The starting design was a nanobody directed at a carrier domain-containing protein from Actinomycetes. All structures and outcomes below are a model's predictions, plausible but not checked by experiment.

Target sequence: MTAEQTSEVAPVSAESVEAALLGFLGERVSTDITPDQDLFGSGLVSSMFAMQLVVHLEETYDIAIIGPELKLDNFRTVQSMTALVLRLRQAAGPVSGA

Starting nanobody: QVQLVETGGGLVQAGGSLRLSCAASGNSISDLPVGWYRQAPGKQRELVAAILGEDFTVYADSVQGRFTISRDNAKNAVYLQMNSLTPEDTAVYFCNAVLSLRSWFTGRDQYWGQGTQVTVSS

Predicted structure:
């Protein structure tokens, strides 16, 4: 039922964000990704792709990633990105734009 | 409002180095995404490097390992250190600052400098 009520959908969950990011990254890299894997230290993600990933998160979750939030550690793992998305969605609210 | 001025361009021999500066006046750029773009004759403007925060740097593949972007918040400035230059690096280099990465999509709250010419002779 919740999938059909977009204007009244429950807040984005950690589980849904994590699953979406794992799927998105899995299509981009040929290696299985775990939520706690360091994407930059392992060389799985280039710096240019990392920038595209920031934009992807902003567009997908209708959040603004600005100022202190643009720090590399927030994007180092799927877990870190999930926490960032949830934090920014809660602060900005579902009806707030970029 | 932010006004950006690029300096540091010039003529340099292949293998040489240059350091470009992007100084901001008006509002601070210390937490803003700042990028260096370049445009060679007959080509489209392309992103060369960006600094998205304190330590989140981005490089085009063609300059990775040769160019280093950095930020000096006390001077309200961003720098591009360019090493091992080749004639293919010849272009006008532009500094760009945005309020957020989404600003590139909306076309609002983007600030561009006038550009500085870099010419690399063989």
């Amino acid at each position: 039922m919740t999938a059909e009520q977009t204007s009244e959908v429950a807040p984005v969950s950690a589980e849904s964000v994590e699953a979406a990011l794992l799927g998105f990254l899995g299509e981009r890299v040929s290696t299985d990704i775990t939520p706690d894997q360091d994407l930059f230290g392992s060389g799985l993600v280039s710096s240019m792709f990392a920038m595209q990933l920031v934009v992807h998160l902003e567009e997908t979750y209708d959040i603004a990633i600005i100022g202190p939030e643009l720090k590399l550690d927030n994007f180092r793992t799927v877990q870190s990105m999930t926490a960032l998305v949830l934090r920014l969605r809660q602060a900005a609210g579902p009806v707030s734009g970029a | 409002q932010v006004q950006l001025v690029e300096t540091g361009g010039g003529l340099v021999q292949a293998g040489g180095s240059l350091r470009l500066s992007c100084a901001a006046s008006g509002n601070s750029i210390s937490d803003l995404p700042v990028g260096w773009y370049r445009q060679a004759p007959g080509k489209q403007r392309e992103l060369v490097a960006a600094i998205l925060g304190e330590d989140f740097t981005v490089y085009a593949d063609s300059v990775q390992g040769r160019f280093t972007i950095s930020r000096d918040n006390a001077k309200n400035a961003v720098y591009l250190q360019m090493n091992s230059l080749t004639p293919e690096d010849t272009a006008v280099y532009f500094c760009n600052a945005v309020l957020s990465l989404r600003s590139w999509f909306t076309g609002r709250d983007q600030y561009w400098g006038q550009g500085t010419q870099v010419t690399v002779s063989s």

Residues are numbered sequentially along each chain, without an antibody numbering scheme.

The nanobody sat on a largely hydrophobic patch of helices and loops. In its CDR2, Phe56 lay against the target's Ala50, Val54, Leu72 and Phe75, Leu52 against Met51 and Leu70, and Val58 against Ser47, Met48 and Met51. The binder's Asp55 hydrogen-bonded to the backbone of target Leu72, and the backbone of its Tyr59 to target Ser47. Framework Leu47 covered the target's Met48 and Met51, while CDR1's Asp31 and Pro33 met target Gly67 and Leu70, respectively. From CDR3, Leu101 reached the target's Val54 and Val55, Arg102 its Glu58, and Trp104 its Met51.

Each step edited the best design so far and was judged against it. Edits always name binder residues.

## Step 1: Positions 56 and 100

Phe56Tyr and Ser100Thr decreased predicted affinity. Tyr56 hydrogen-bonded to the backbone of target Ala50 and reached Leu70 and Lys71, but left Leu72. CDR3's Thr100 lost the serine's faint touch on target Ile66. The binder's Val58 also came away from target Met48, and its Arg102 from Glu58. The new hydrogen bond apparently did not repay the lost packing.

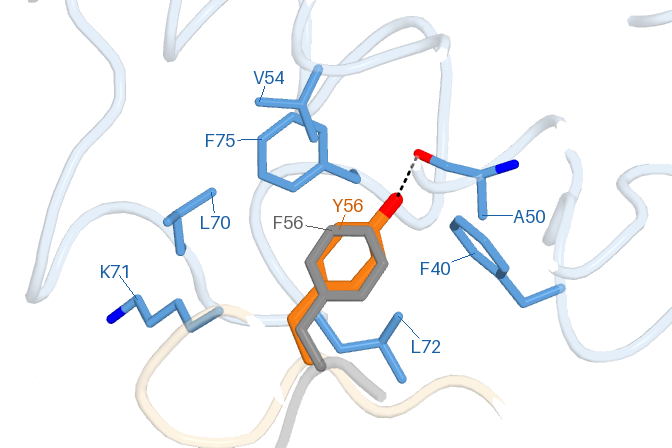
Phe56Tyr among target Ala50, Val54, Leu72 and Phe75, with the old side chain gray, the new one orange and target residues blue. In every panel, a dashed line is a polar contact in that particular model; the description keeps to bonds found in a majority of the models.

## Step 2: Positions 98, 99 and 105

With Val98Arg, Leu99Arg and Phe105Leu, all in CDR3, the modelled interface improved, and the edits were carried forward. Their own contacts did not explain this: position 98 stayed clear of the target, 99 still only grazed target Ile66, and 105 lost a marginal contact with target Glu59.

In the new design, the binder's Arg102 formed backbone hydrogen bonds with target Glu58 and a salt bridge with Asp62. Its Leu101 also reached target Met51 and its Phe56 target Lys71, while Trp104 no longer made steady contact. The edits may have settled CDR3 differently, but none could be credited individually.

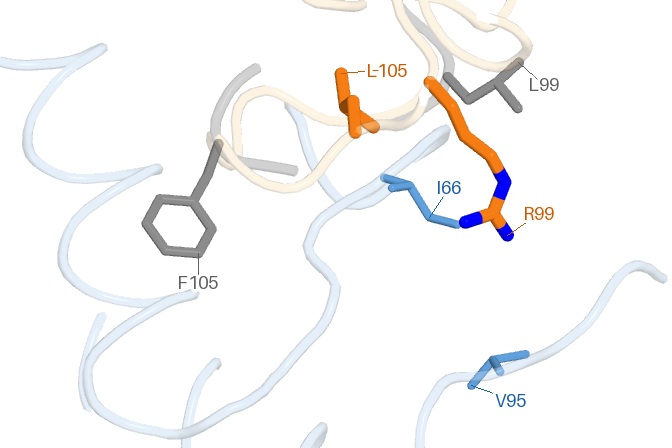
Phe105Leu and Leu99Arg with target Ile66 and Val95, the old binder laid onto the new pose.

## Step 3: Positions 33 and 52

The variant with Pro33Leu and Leu52Asn was predicted to bind more weakly. Leu33 only brushed target Leu70, where proline had packed. Asn52 hydrogen-bonded to the Leu70 backbone but gave up Met51, and the binder's Phe56 lost target Ala50, Leu72 and Phe75. New contacts from binder Glu54 to target Pro68 and Lys71, and from Arg99 to target Ile66, seemed a poor exchange for that hydrophobic core.

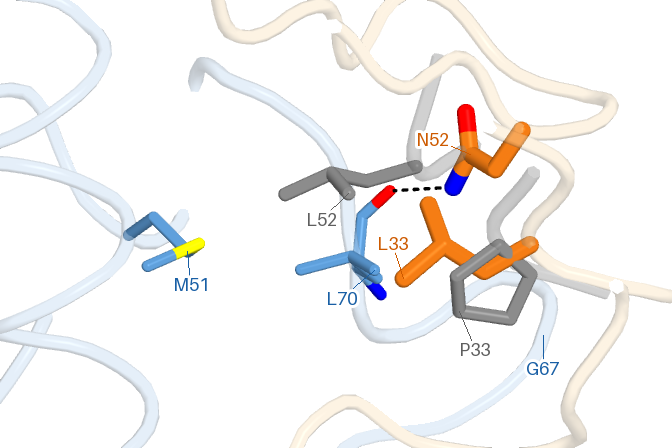
Leu52Asn and Pro33Leu with target Met51, Gly67 and Leu70.

## Step 4: Positions 53, 55 and 56

Predicted affinity fell sharply with Gly53His, Asp55Phe and Phe56Gly in CDR2. Phe55 took over the hydrophobic site vacated by Phe56 and added target Met51, while His53 and Gly56 made no lasting contact. The hydrogen bonds to target Leu72 and Ser47 both disappeared, although binder Glu54 gained target Lys71. Filling the site from the neighbouring position probably displaced the loop.

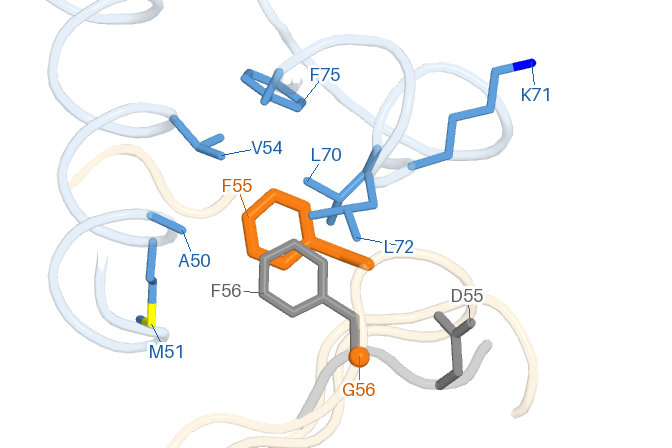
Asp55Phe and Phe56Gly with target Ala50, Val54, Leu72 and Phe75, the old binder laid onto the new pose.

## Step 5: Positions 52 and 100

Leu52Glu and Ser100Val made the modelled interface deteriorate severely. No reliable pose emerged. Ser100 had only skimmed the target's Glu58 and Ile66, whereas Leu52 had rested on its Met51 and Leu70. A charge against those nonpolar side chains was the likelier cause.

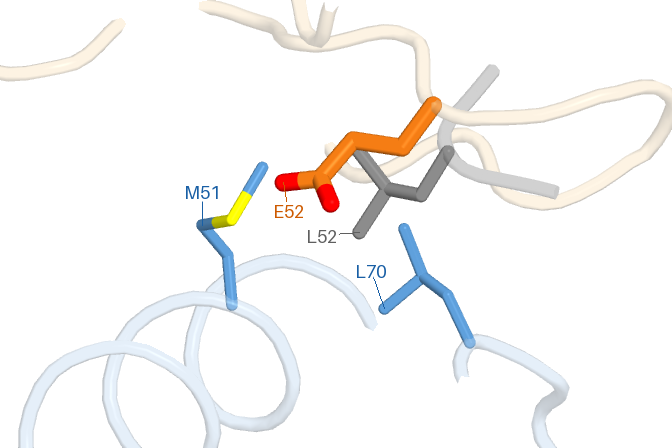
Leu52Glu with target Met51 and Leu70.

## Step 6: Positions 52 and 101

Leu52Gly with Leu101Tyr brought a large decrease in predicted affinity. The model could not place this variant with confidence. Glycine removed the side chain that had covered target Met51 and Leu70, and tyrosine put a larger, more polar group where leucine had met target Met51, Val54 and Val55. Either could have been responsible.

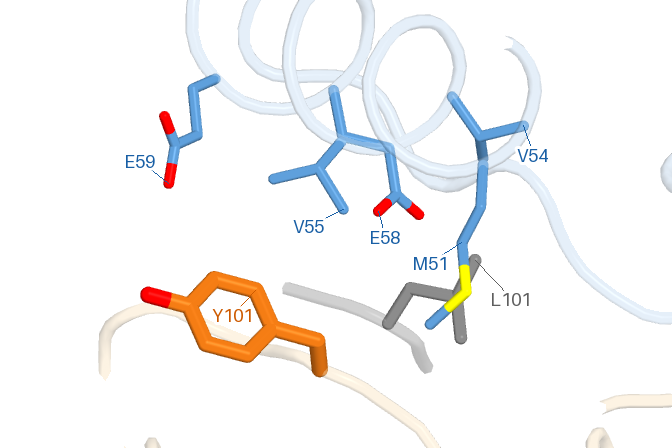
Leu101Tyr with target Met51, Val54 and Val55, the variant laid onto the earlier design's pose.

## Step 7: Positions 33, 102 and 106

After Pro33Tyr, Arg102Glu and Thr106Asp, the nanobody was predicted to bind far more weakly. Tyr33 kept target Leu70, and position 106 remained out of contact. Glu102 lost all of the arginine's links to the target's Glu58, Glu59 and Asp62, plausibly through repulsion by this acidic patch. The binder's Asp55 also lost its bond to target Leu72.

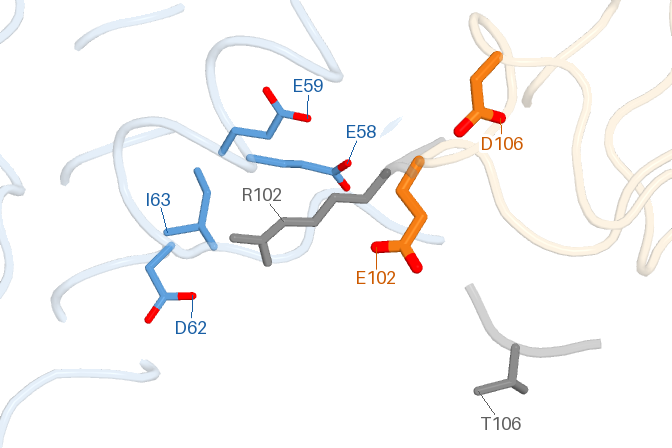
Arg102Glu and Thr106Asp with target Glu58, Glu59, Asp62 and Ile63.

## Step 8: Positions 52, 56 and 99

The modelled interface deteriorated greatly with Leu52Pro, Phe56Tyr and Arg99Thr. The binder's position became uncertain. Arg99 had scarcely met target Ile66, and Tyr56 had allowed a pose in step 1, so suspicion fell on proline, which could both distort CDR2 and uncover target Met51.

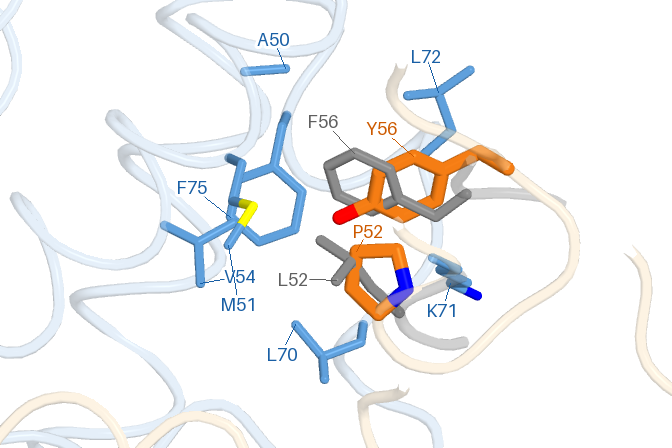
Phe56Tyr and Leu52Pro with target Met51, Val54, Leu70 and Phe75, the variant laid onto the earlier design's pose.

## Step 9: Positions 53, 55 and 56

Gly53Thr, Asp55Gly and Phe56Trp lowered predicted affinity. Trp56 kept the phenylalanine's partners, Thr53 hydrogen-bonded to the backbones of target Gly67 and Leu70, and binder Arg102 added packing against target Asp62. However, Gly55 could not hold the bond to target Leu72, and binder Leu52 slipped off target Met51. Those losses may have outweighed the gains.

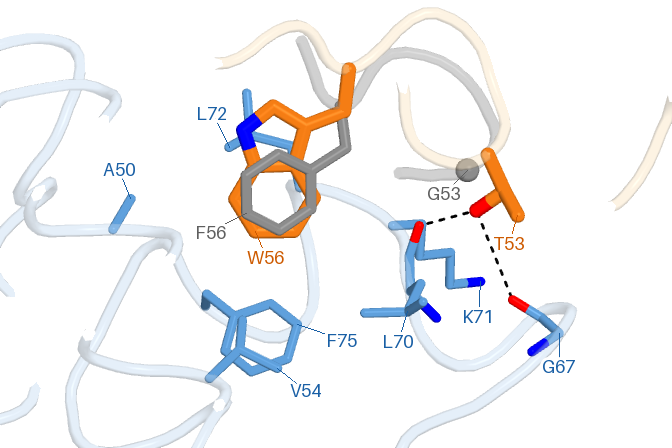
Phe56Trp and Gly53Thr with target Val54, Gly67, Leu70 and Phe75.

## Step 10: Positions 52 and 102

Leu52Val and Arg102Asn gave a design predicted to bind much more weakly. The shorter Val52 kept target Leu70 but missed Met51. Asn102 still met target Glu58, including through its own backbone, but lost Glu59 and the salt bridge to Asp62. Both positions appeared to need their reach, and 102 probably its charge too.

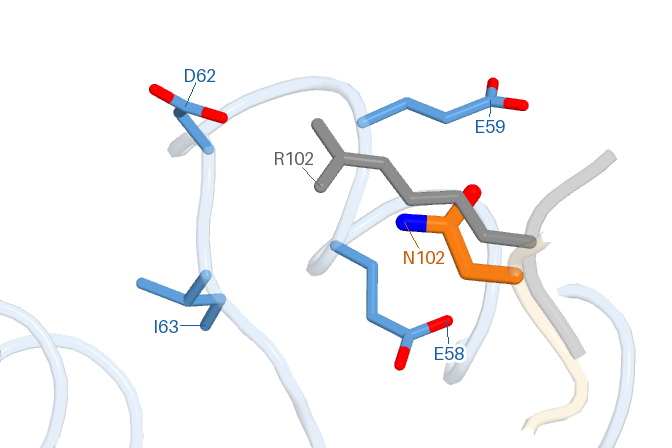
Arg102Asn with target Glu58, Glu59, Asp62 and Ile63.

## Step 11: Positions 56 and 59

Predicted affinity dropped steeply with Phe56Tyr and Tyr59Asn. There was no dependable pose to inspect. Tyr56 again brought a hydroxyl into a hydrophobic site. Tyr59 had bonded to target Ser47 through its backbone, which asparagine shares, so any harm from that edit was perhaps indirect, through the shape of CDR2.

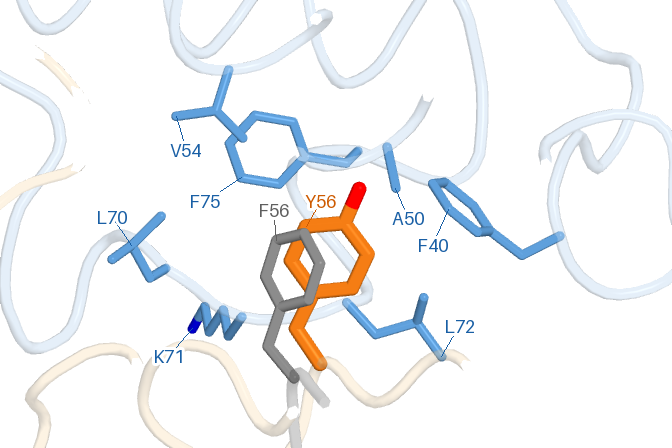
Phe56Tyr with target Ala50, Val54, Leu72 and Phe75.

## Step 12: Positions 56 and 59

Phe56Val and Tyr59Leu caused a marked deterioration of the modelled interface. The model settled on no convincing arrangement. Valine was probably too small to span the target's Ala50, Val54, Leu72 and Phe75, and Leu59 may have disturbed the backbone facing target Ser47.

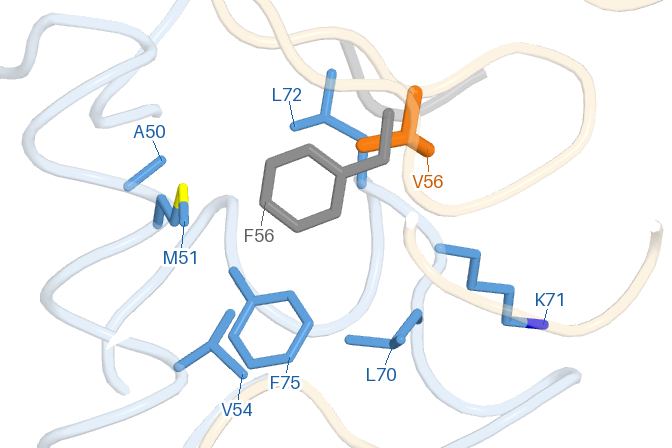
Phe56Val with target Ala50, Val54, Leu72 and Phe75, the variant laid onto the earlier design's pose.

## Step 13: Positions 31, 101 and 105

With Asp31Asn, Leu101Phe and Leu105Arg, predicted affinity decreased. Asn31 grazed target Gly67 as before, and Phe101 retained target Met51, Val54 and Val55. Arg105 gained a salt bridge to target Glu59, while binder Arg102 added packing and a hydrogen bond to the backbone of target Ile63. These richer contacts left the decline unexplained.

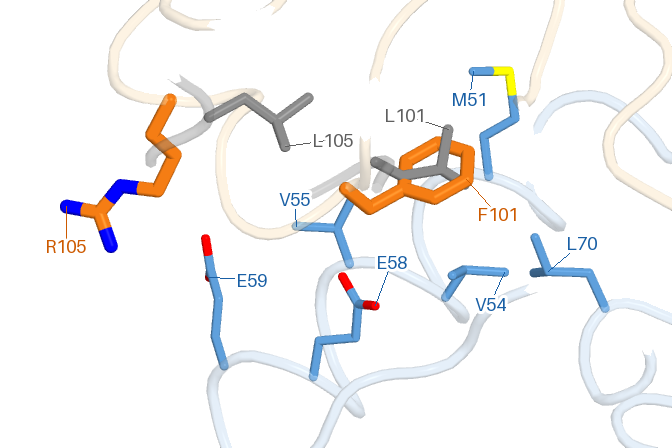
Leu101Phe and Leu105Arg with target Met51, Val54, Val55 and Glu59.

## Step 14: Positions 57 and 99

The modelled interface deteriorated after Thr57Ser and Arg99Asn. Position 57 stayed marginally in touch with target Ser47, and 99 with target Ile66. The binder's Arg102 gained a bond to the backbone of target Ile63, but its Asp55 lost the one to Leu72, suggesting an indirect cost.

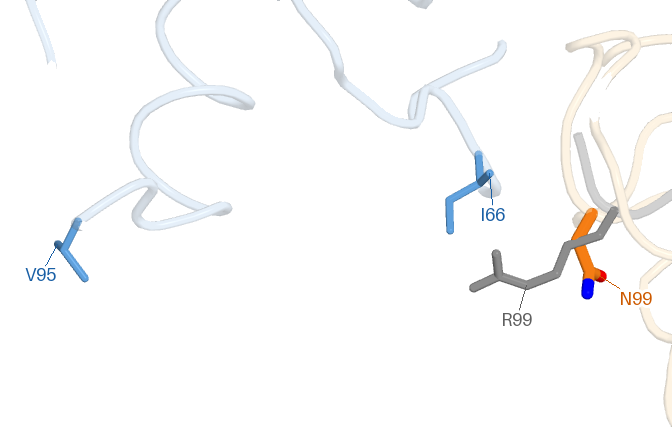
Arg99Asn with target Ile66 and Val95.

## Step 15: Positions 54 and 55

Glu54Asp combined with Asp55Gly was predicted to bind far more weakly. No trustworthy pose was found. Glu54 had only brushed target Leu70, whereas Asp55 had anchored CDR2 to the backbone of target Leu72. Losing that anchor was a plausible cause, though Gly55 had permitted a pose alongside other edits in step 9.

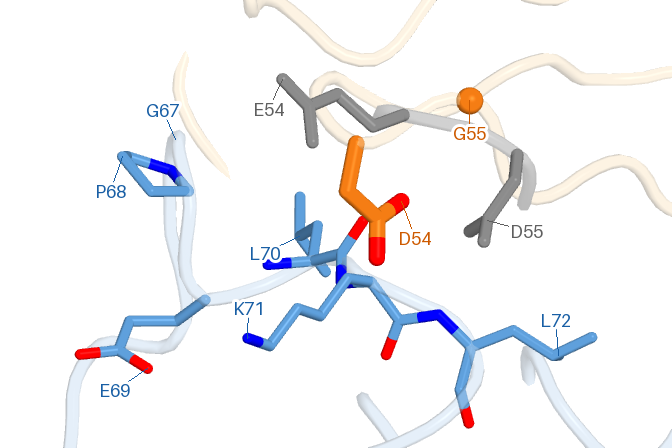
Glu54Asp and Asp55Gly with target Leu70, Lys71 and Leu72, the variant laid onto the earlier design's pose.

## Step 16: Positions 54 and 104

Glu54Asp with Trp104Leu increased predicted affinity, and both edits were kept. Neither new side chain contacted the target steadily, and binder Phe56 lost target Lys71, so the contacts offered no explanation. The result did suggest that Asp54 alone had not caused the decline in step 15.

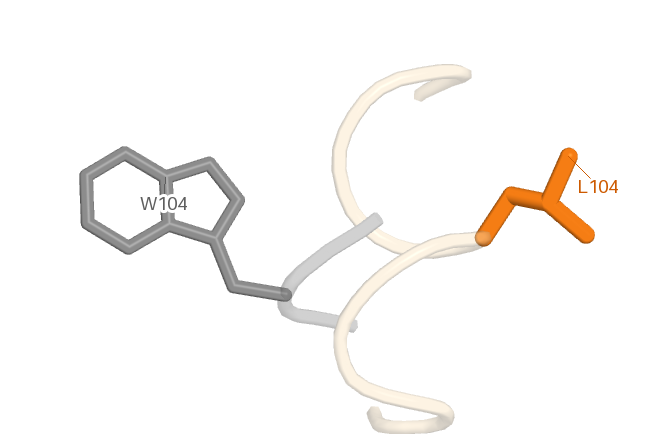
Trp104Leu, with no target residue close enough to be drawn and the old binder laid onto the new pose.

## The final design and what the target favors

The best design overall came from step 16 and carried Glu54Asp, Val98Arg, Leu99Arg, Trp104Leu and Phe105Leu. Its modelled interface was confident, and it was predicted to bind far more tightly than the start.

Final nanobody: QVQLVETGGGLVQAGGSLRLSCAASGNSISDLPVGWYRQAPGKQRELVAAILGDDFTVYADSVQGRFTISRDNAKNAVYLQMNSLTPEDTAVYFCNARRSLRSLLTGRDQYWGQGTQVTVSS

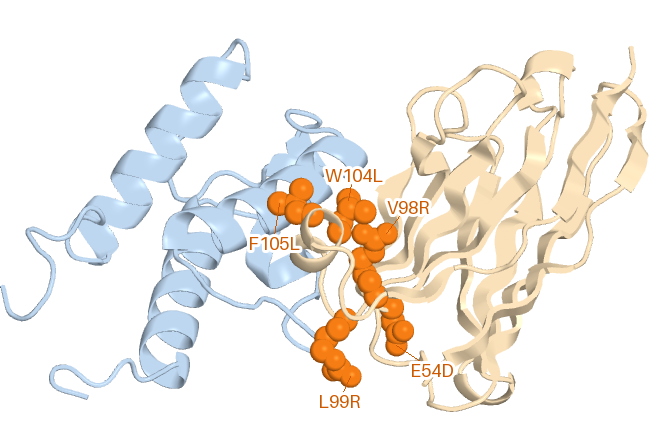
The final complex, with the target pale blue, the binder pale orange and side chains that differ from the start as orange spheres.

Since edits always came in groups, preferences at single positions remained inferences. The predictions favored a hydrophobic core on the binder: Phe56 against the target's Ala50, Val54, Leu72 and Phe75, Leu52 across Met51 and Leu70, and Leu101 on Met51, Val54 and Val55. The binder's Pro33, Leu47 and Val58 extended this nonpolar surface.

Around the core, they favored Asp55 as a hydrogen-bond acceptor for the target's Leu72 backbone, an undisturbed Tyr59 backbone beside target Ser47, and the long, positive Arg102 at the target's Glu58 and Asp62.

They disfavored shorter, polar or charged residues at binder position 52, resizing or moving the ring at 56, and removing the side chain at 55 or the positive charge at 102. Extra polar contacts did not ensure a gain. The improvements came from edits at positions with little or no direct contact, leaving the core side chains in place.